# Reading a minibinder's interface with an SseB domain protein

The binder covers a patch where helices, a short strand and loops come together on an SseB protein N-terminal domain-containing protein from Actinomycetes. Leucines, alanines and an isoleucine give this surface a nonpolar centre, while a histidine and several acidic residues line its rim. All structures and binding effects described here are predicted by computation, not measured in a laboratory.

Target sequence: MTDDANDGTTRAGNALHRLALDHDDSAALGALATSDVLVPDVSDPARDNGDARVVRLPVAEQPDGQQFVPTFTSERRLVDALPSVGRYRRVPLAALLRTWPAGDLMLAVDPGTEEGITLPAEGVRALAALAD

Starting binder: SRFREQLAFAKRQLEKFKKSGKDSKKLEKLIKYLEKSIKEYEEMVEEYEEEEEGGKSKKGKGVSPKDLKEKFVRIAIIIGPLFNLAN

The two are predicted to dock like this:
Amino acid sequence: MTDDANDGTTRAGNALHRLALDHDDSAALGALATSDVLVPDVSDPARDNGDARVVRLPVAEQPDGQQFVPTFTSERRLVDALPSVGRYRRVPLAALLRTWPAGDLMLAVDPGTEEGITLPAEGVRALAALAD
Amino acid sequence: SRFREQLAFAKRQLEKFKKSGKDSKKLEKLIKYLEKSIKEYEEMVEEYEEEEEGGKSKKGKGVSPKDLKEKFVRIAIIIGPLFNLAN
Repeated sequence: MTDDANDGTTRAGNALHRLALDHDDSAALGALATSDVLVPDVSDPARDNGDARVVRLPVAEQPDGQQFVPTFTSERRLVDALPSVGRYRRVPLAALLRTWPAGDLMLAVDPGTEEGITLPAEGVRALAALAD
Repeated sequence: SRFREQLAFAKRQLEKFKKSGKDSKKLEKLIKYLEKSIKEYEEMVEEYEEEEEGGKSKKGKGVSPKDLKEKFVRIAIIIGPLFNLAN
């Protein structure tokens, strides 16, 4: 249903579409930076402490050993990519990026799709700065 | 620079792509765009650093930190997918 889907995740999906059409689209890049994404929920109840603001990052690995966090702009894209994942959370992208771990962890948005993007950690931190 | 290393890696992946017999024209144009964009970024960084060395005597001019970050992200968005071509 799209009534409230003109909210954060719809903004992310539209931003990716615009960036695929025009890599120089600054408004789309800004819209992405202020959007929401769906994050697979890999919570550990024993370690959660009941703090819903804590987001456990799901880490996946590419065939070359590069690690990334998969995120999605729609439930359909999440289910298509990760059919065995039963839970997810909608998270403001800016909040996710502000707590990004040190190291070489990459961010993927809609991995496996033509419009999807993958950012190295340096790009993740730079995107976070644009949301300010 | 790290972007230069990533660009060199992407060019090697392009050569593998071309040997597979696929149409590489779009990828070649993208790499050319990356070369131009990285050069522009390096020029922006140099201009920003010149302003830092001279203190803050100039105002209303030059490259802002936000401009640098925006250019960096645009390059990173394009380079990231190129690493996936080898898979």

The 87-residue binder meets the target mainly through helix 3, with help from helix 2. Each design is made from, and compared with, the best one so far, called the parent. Residues belong to the binder unless marked as the target's.

## The nonpolar centre and its borders

Design 1 is Lys69Ala + Ala76Leu, both in helix 3. Lys69 rests against target Ala126 and Ala129, while Ala76 only grazes target Thr118, Leu119 and Pro120. The pair comes out ahead in the prediction and becomes the parent. Ala69 keeps the contact with target Ala126, and Leu76 settles against target Leu119 and Pro120. Leucine plausibly covers nonpolar surface that alanine hardly reaches, though either edit could supply the gain.

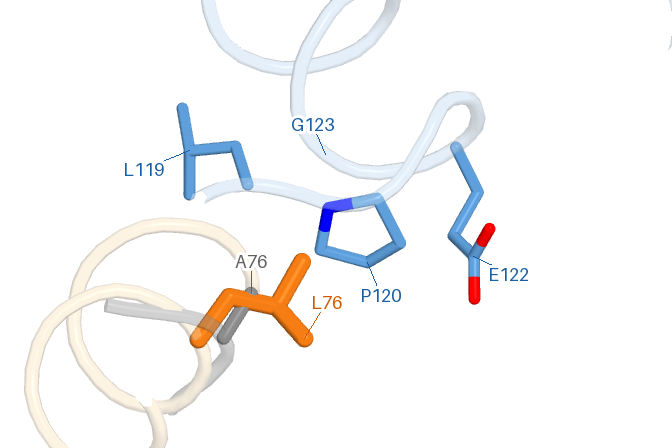
Ala76Leu, with the old side chain gray, the new one orange, and target Leu119, Pro120, Glu122 and Gly123 blue. Throughout, dashed lines are the polar contacts of just the one model drawn; only those that persist from model to model count as bonds in the text.

Design 2 makes the single edit Leu30Phe in helix 2, where leucine leans on target His23. The result is a predicted loss. The binder can no longer be placed reliably, so its new contacts are unknown. A rigid aromatic ring may be too bulky beside the histidine.

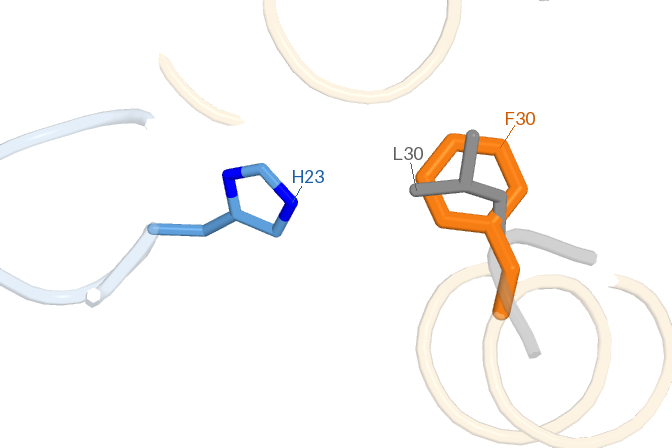
Leu30Phe beside target His23.

Design 3 combines Arg2Gln + Phe72Leu + Val73Arg. Arg2, in helix 1, forms a salt bridge with target Glu122. Phe72 covers target Glu122, Gly123 and Ala126, and Val73 sits among target Leu29, Ala126 and Leu127. The combination is predicted to be severely damaging, and no dependable arrangement emerges. Val73Arg is the chief suspect, since burying a charge among nonpolar groups is costly, but it is not tested alone.

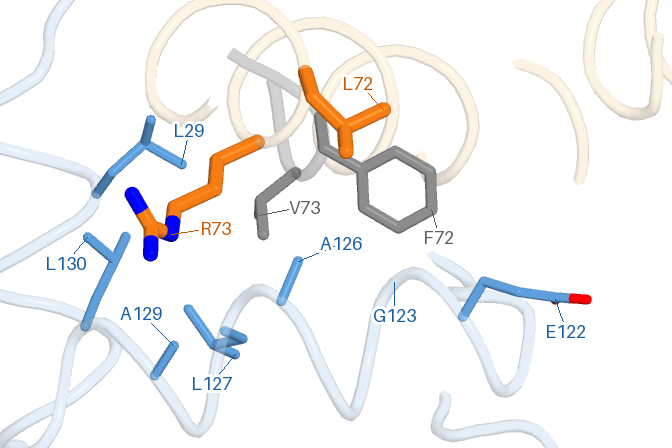
Val73Arg and Phe72Leu near target Leu29, Glu122, Ala126 and Leu127.

In design 4, Arg74His + Leu76Asn + Ile77Val, the edits cluster in helix 3. Arg74 forms a salt bridge with target Asp24, touches target Leu29, and hydrogen-bonds to target Ser26 and the backbone of target His23 and Asp24. Leu76 contacts target Leu119 and Pro120, and Ile77 contacts target Ile117. This design comes out behind in the prediction, with its position uncertain. Polar asparagine and shorter valine may cover the strand poorly, and histidine may not replace arginine's bonds.

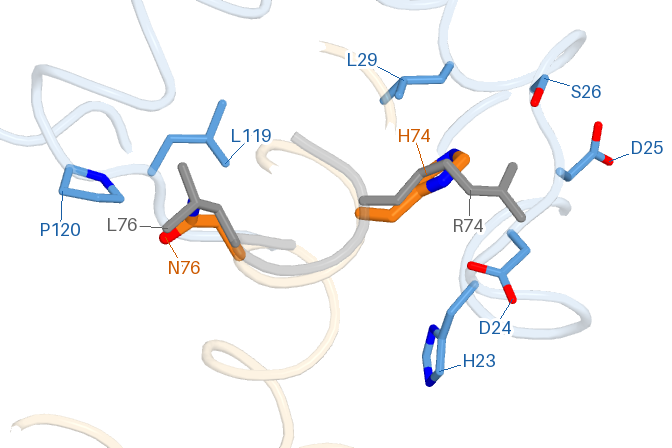
Arg74His and Leu76Asn with target His23, Asp24, Ser26, Leu119 and Pro120.

Design 5, Leu30Gln + Val73Phe, changes the leucine against target His23 and the valine among target Leu29, Ala126 and Leu127. It is predicted to destabilize the complex greatly, leaving no trustworthy contacts to inspect. Both replacements of Val73 are larger than valine and accompany large losses, which suggests a tight space, although other edits come with each.

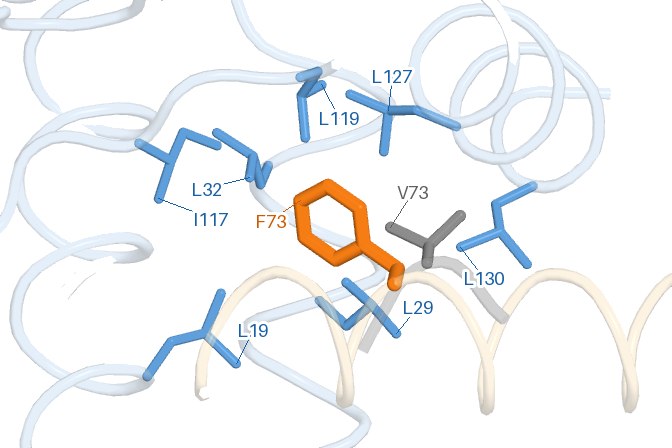
Val73Phe among target Leu19, Leu29, Leu119, Leu127 and Leu130.

Design 6 is Tyr33Phe + Ala69Lys. Tyr33, in helix 2, lies against target His23 and Asp24 and hydrogen-bonds to the latter, while Ala69 touches target Ala126. A large predicted loss follows, without a well-defined complex. Phenylalanine lacks the hydrogen-bonding hydroxyl, and lysine may crowd the target helix. Lysine is accommodated in the starting binder, however, so it seems unlikely to explain everything.

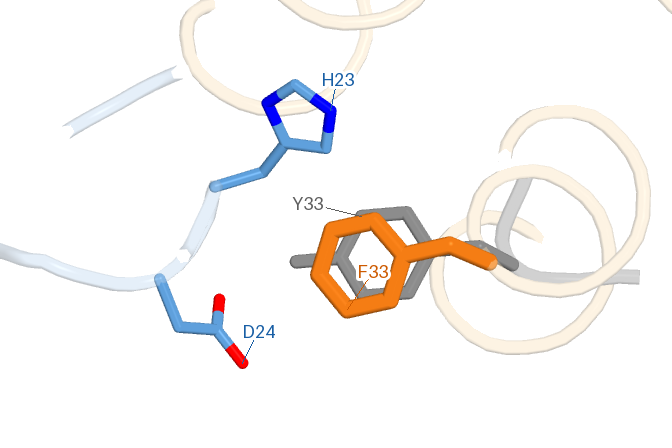
Tyr33Phe next to target His23 and Asp24.

## The loops and the flanks of helix 3

Design 7 introduces Glu40Lys + Pro81Lys, in helices 2 and 3 respectively. Neither old residue has a lasting contact with the target. The pair is predicted to strengthen binding greatly and is carried forward. Lys81 hydrogen-bonds to the backbone of target Glu114 and Gly116, while Lys40 makes no persistent contact. Glu70 also comes to rest on target Ser26, and Val73 on target Leu119. Lysine's amino group suits the exposed carbonyls of a loop, removing proline may steady the helix, and both edits add positive charge opposite an acidic target. The contacts point toward Lys81 without isolating it.

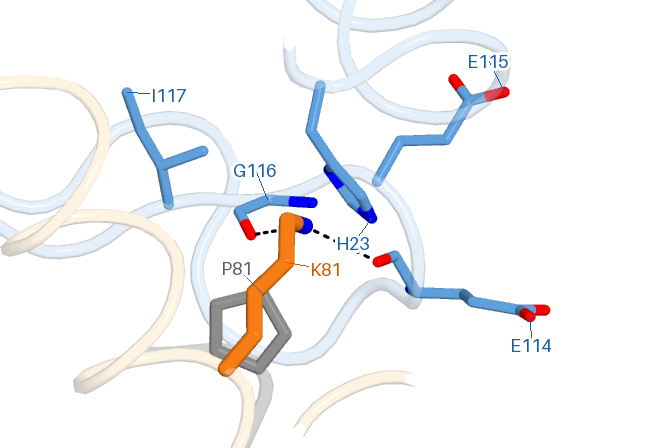
Pro81Lys with target His23, Glu114, Glu115, Gly116 and Ile117.

Design 8 is Lys66Glu + Phe72Met. Lys66 lies along target Leu130, and Phe72 against target Glu122 and Ala126. It comes out far behind in the prediction. Both new side chains merely brush those partners, Lys81 loses its bond to target Glu114, and Glu70 and Val73 lose their newly gained contacts. Looser packing may contribute, as may a negative charge near the target's acidic end.

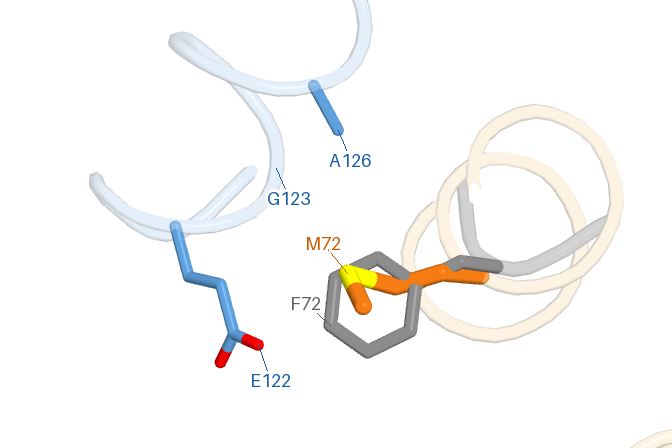
Phe72Met facing target Glu122, Gly123 and Ala126.

Design 9, Tyr33Arg + Leu76Ala, replaces the tyrosine at target His23 and Asp24 and the leucine that now touches target Pro120 and Glu122. These edits are predicted to weaken binding sharply. Arg33 keeps the histidine contact and forms a salt bridge with target Asp24, but Ala76 reaches only target Pro120, and Val73 parts from target Leu119. Even with added hydrogen bonds to target Ser26, the polar gains apparently cannot repay the thinner packing.

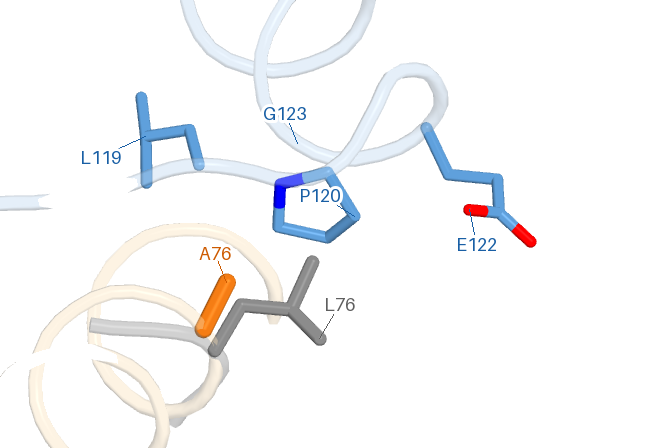
Leu76Ala opposite target Leu119, Pro120, Glu122 and Gly123.

Design 10 is Tyr33Arg + Ile78Leu. Tyr33 again starts against target His23 and Asp24, and Ile78 has no consistent partner in this parent. The edits are predicted to be tolerated, with no clear change, and the parent stays. Arg33, Arg74, Ile77 and Leu78 all touch target His23, while Leu30 leaves it. Since Tyr33Arg is acceptable here, Leu76Ala becomes the likelier cause of design 9's loss, unless Leu78 is compensating.

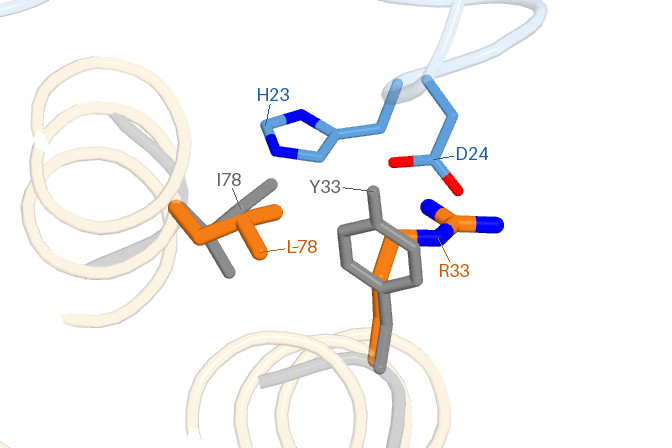
Tyr33Arg and Ile78Leu around target His23 and Asp24.

In design 11, Glu70Gln + Leu76Ile, the old glutamate contacts target Ser26 and Leu130, and the leucine contacts target Pro120 and Glu122. The outcome is a predicted loss. Gln70 adds a hydrogen bond to the backbone of target Ser26 and a contact with target Leu29, and Ile76 meets target Leu119 and Pro120. Meanwhile Lys66 leaves target Leu130 and Val73 leaves target Leu119. Isoleucine branches closer to the backbone than leucine and may seat the helix differently, though Gln70 could share responsibility.

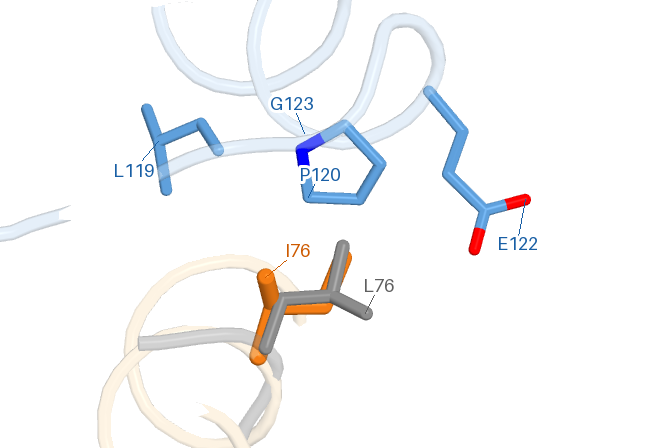
Leu76Ile near target Leu119, Pro120, Glu122 and Gly123.

Design 12 makes Tyr33Leu + Ile77Phe. Tyr33 hydrogen-bonds to target Asp24, and Ile77 rests on the target strand at Ile117 and Leu119. The pair is predicted to be highly damaging, and the binder finds no convincing placement. Leucine cannot supply that hydrogen bond, and phenylalanine may overfill the space above the strand.

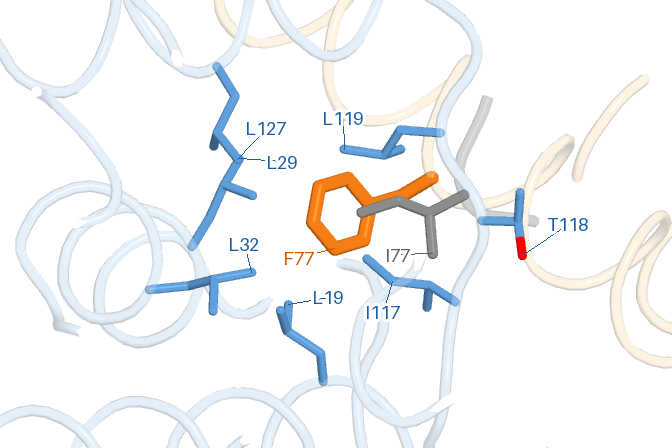
Ile77Phe among target Leu19, Leu29, Ile117, Leu119 and Leu127.

Design 13, Lys66Gly + Lys71Phe, edits two lysines: Lys66 touches target Leu130, and Lys71 forms a salt bridge with target Asp24. The predicted loss is large. Neither replacement holds a contact, and the binder shifts, gaining hydrogen bonds to target Ser26 while Glu70 leaves target Leu130. Likely costs include the missing salt bridge, the reduced positive charge and glycine's tendency to loosen a helix.

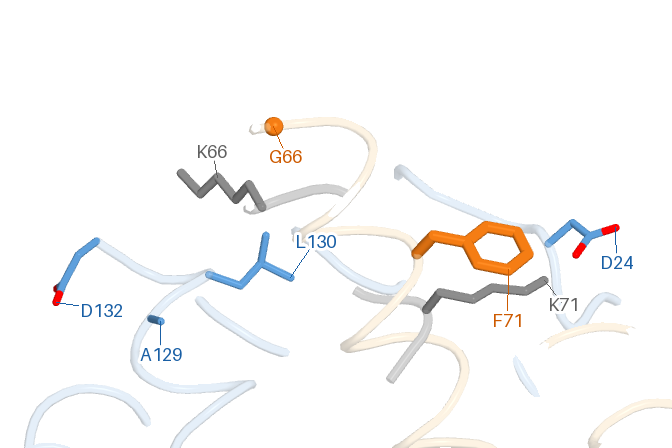
Lys66Gly and Lys71Phe with target Asp24, Ala129, Leu130 and Asp132.

Design 14 tests Phe72Leu alone, where the ring lies against target Glu122 and Ala126. The edit is predicted to be advantageous and joins the parent. Leu72 keeps target Ala126, and Phe9 of helix 1 now reaches target Pro120 and Glu122, although Tyr33 and Lys66 each lose some packing. A compact, branched side chain may let helix 1 approach while holding its own place better than flexible methionine. This also suggests that design 3 suffers from its other edits.

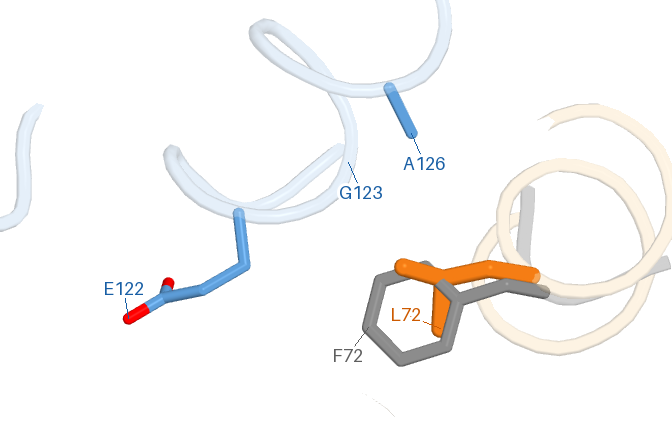
Phe72Leu beside target Glu122, Gly123 and Ala126.

## The rim around target His23 and Asp24

Design 15 is Lys26Arg + Tyr33Glu, both in helix 2. Lys26 has no regular partner in this parent, while Tyr33 touches target His23 and hydrogen-bonds to target Asp24. In the prediction, the design comes out far behind. Arg26 forms a salt bridge with target Glu114, Glu33 hydrogen-bonds to target His23, and Lys66 regains target Leu130, while Phe9 leaves target Pro120. These contacts do not explain so large a loss.

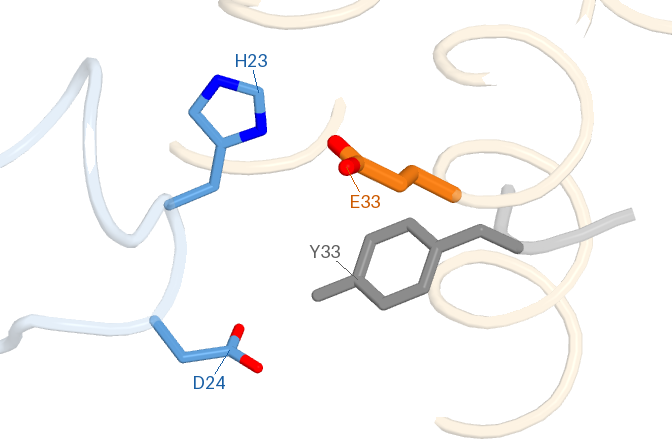
Tyr33Glu facing target His23 and Asp24.

Design 16 combines Tyr33Glu + Glu70Ala + Arg74Thr. Tyr33 has the same partners as before, Glu70 touches target Leu130, and Arg74 lies against target Asp24 and Leu29, bonding to the aspartate's backbone. The set is predicted to stabilize the complex and becomes the parent. Glu33 hydrogen-bonds to target His23, and Ala70 retains target Leu130. Thr74 nestles against target His23 and Asp24 and bonds to the histidine's backbone. Salt bridges link Lys71 to target Asp24 and Arg2 to target Glu122, though Arg2 nears the like charge of target Arg125, and Phe9 and Ile77 lose packing.

Tyr33Glu thus appears in both a loss and a gain. Perhaps removing Glu70 offsets its negative charge, or the shorter Thr74 lets the loop fit differently. No single edit can take the credit.

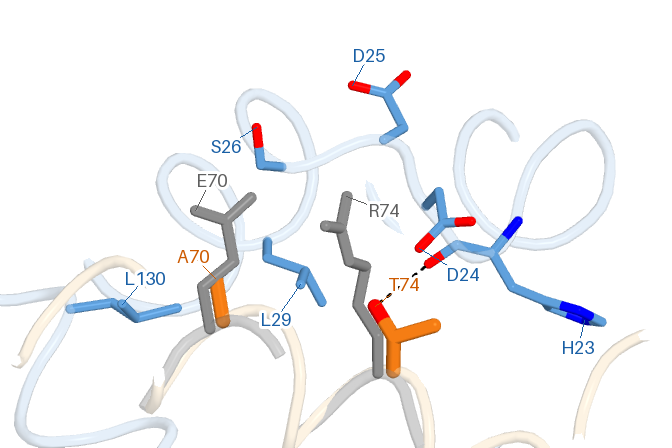
Arg74Thr and Glu70Ala with target His23, Asp24, Ser26, Leu29 and Leu130.

## The periphery and the contact face

Design 17, Glu43Arg + Glu53Ala + Gly62Ala, alters two helix 2 positions and one in the following loop, none in sustained contact with the target. The prediction is essentially unchanged, and the parent is retained. The new residues also stay off the target, which probably explains the indifference, although Glu33 gains packing against target His23.

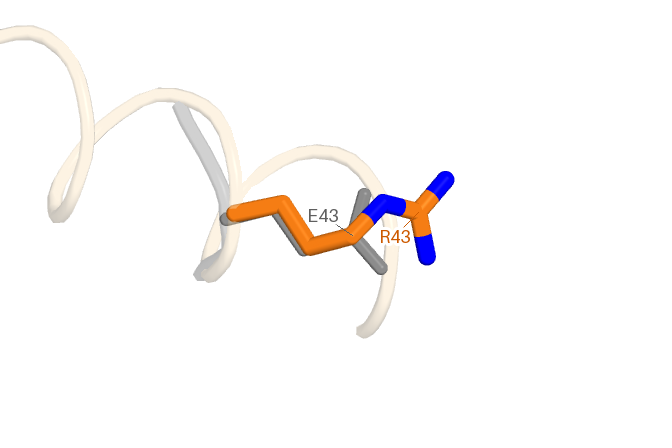
Glu43Arg, with no target residue near enough to draw.

Design 18 makes Gly54Ala in helix 2, at a position without a stable target contact. It comes out level in the prediction and is not kept. Alanine finds no partner either, and Arg2 moves away from target Arg125. Alanine generally favors helices more than glycine does, but no benefit shows here.

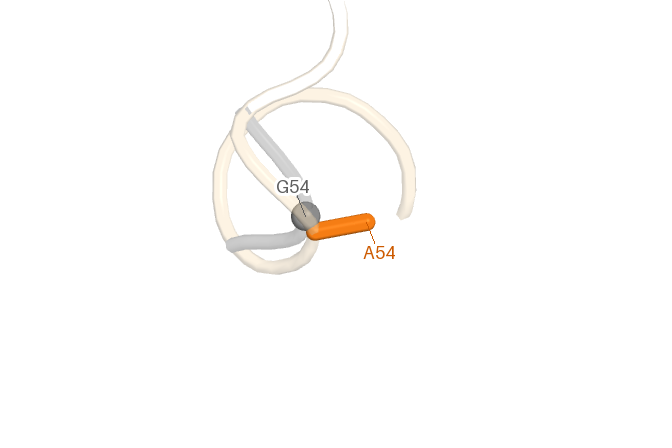
Gly54Ala, with no target residue within drawing range.

Design 19 is Glu33Tyr + Leu72Phe + Leu76Ile. Glu33 hydrogen-bonds to target His23, Leu72 skims target Glu122 and Ala126, and Leu76 rests on target Pro120. The edits are predicted to weaken binding. Phe72 and Ile76 touch more of the target, but Tyr33 holds no contact, Gln6 leaves target Glu122, and Val73 leaves target Leu119. As in design 11, Ile76 accompanies a loss of central packing, which added contacts nearby may not repay.

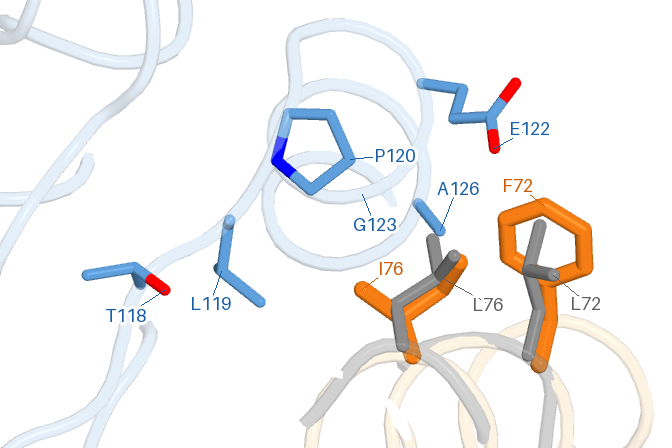
Leu76Ile and Leu72Phe with target Leu119, Pro120, Glu122 and Ala126.

## What this surface asks of a binder

Design 16 is the overall best and comes out far ahead of the starting binder in the prediction. It carries Tyr33Glu + Glu40Lys + Lys69Ala + Glu70Ala + Phe72Leu + Arg74Thr + Ala76Leu + Pro81Lys, and its interface is modelled with confidence.

Final binder: SRFREQLAFAKRQLEKFKKSGKDSKKLEKLIKELEKSIKKYEEMVEEYEEEEEGGKSKKGKGVSPKDLAAKLVTILIIIGKLFNLAN

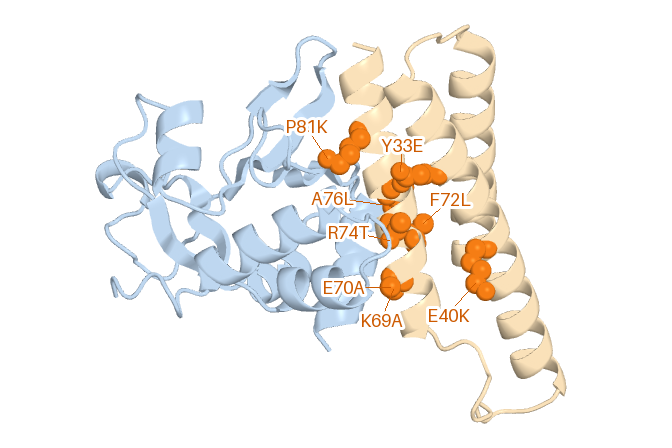
The whole final complex, with the target pale blue, the binder pale orange, and side chains that differ from the start as orange spheres.

The predictions favor a helix 3 with small to medium nonpolar side chains at the centre. Val73 fits among target Leu29, Leu119, Ala126 and Leu127, Leu76 covers target Pro120, and Ile77 covers target Ile117. Alanines at 69 and 70 suffice against the target helix. Leucine is preferred to phenylalanine at 72, the only gain traced to a single edit.

At the rim, they favor hydrogen bonds and positive charge. Glu33 and Thr74, adopted together with Ala70, engage target His23, while Lys81 bonds to the backbone of target Glu114 and Gly116, and Lys66 to that of target Asp132. Arg2, Lys26 and Lys71 pair with target Glu122, Glu114 and Asp24 respectively.

The predictions disfavor phenylalanine at 30. With less certainty, because the edits come in groups, they also discourage bulk or charge at 73, an aromatic ring at 77, a smaller, polar or differently branched residue at 76, and removal of the lysines at 66 and 71. They tend to reward polar contacts at the rim when the nonpolar centre keeps its fit.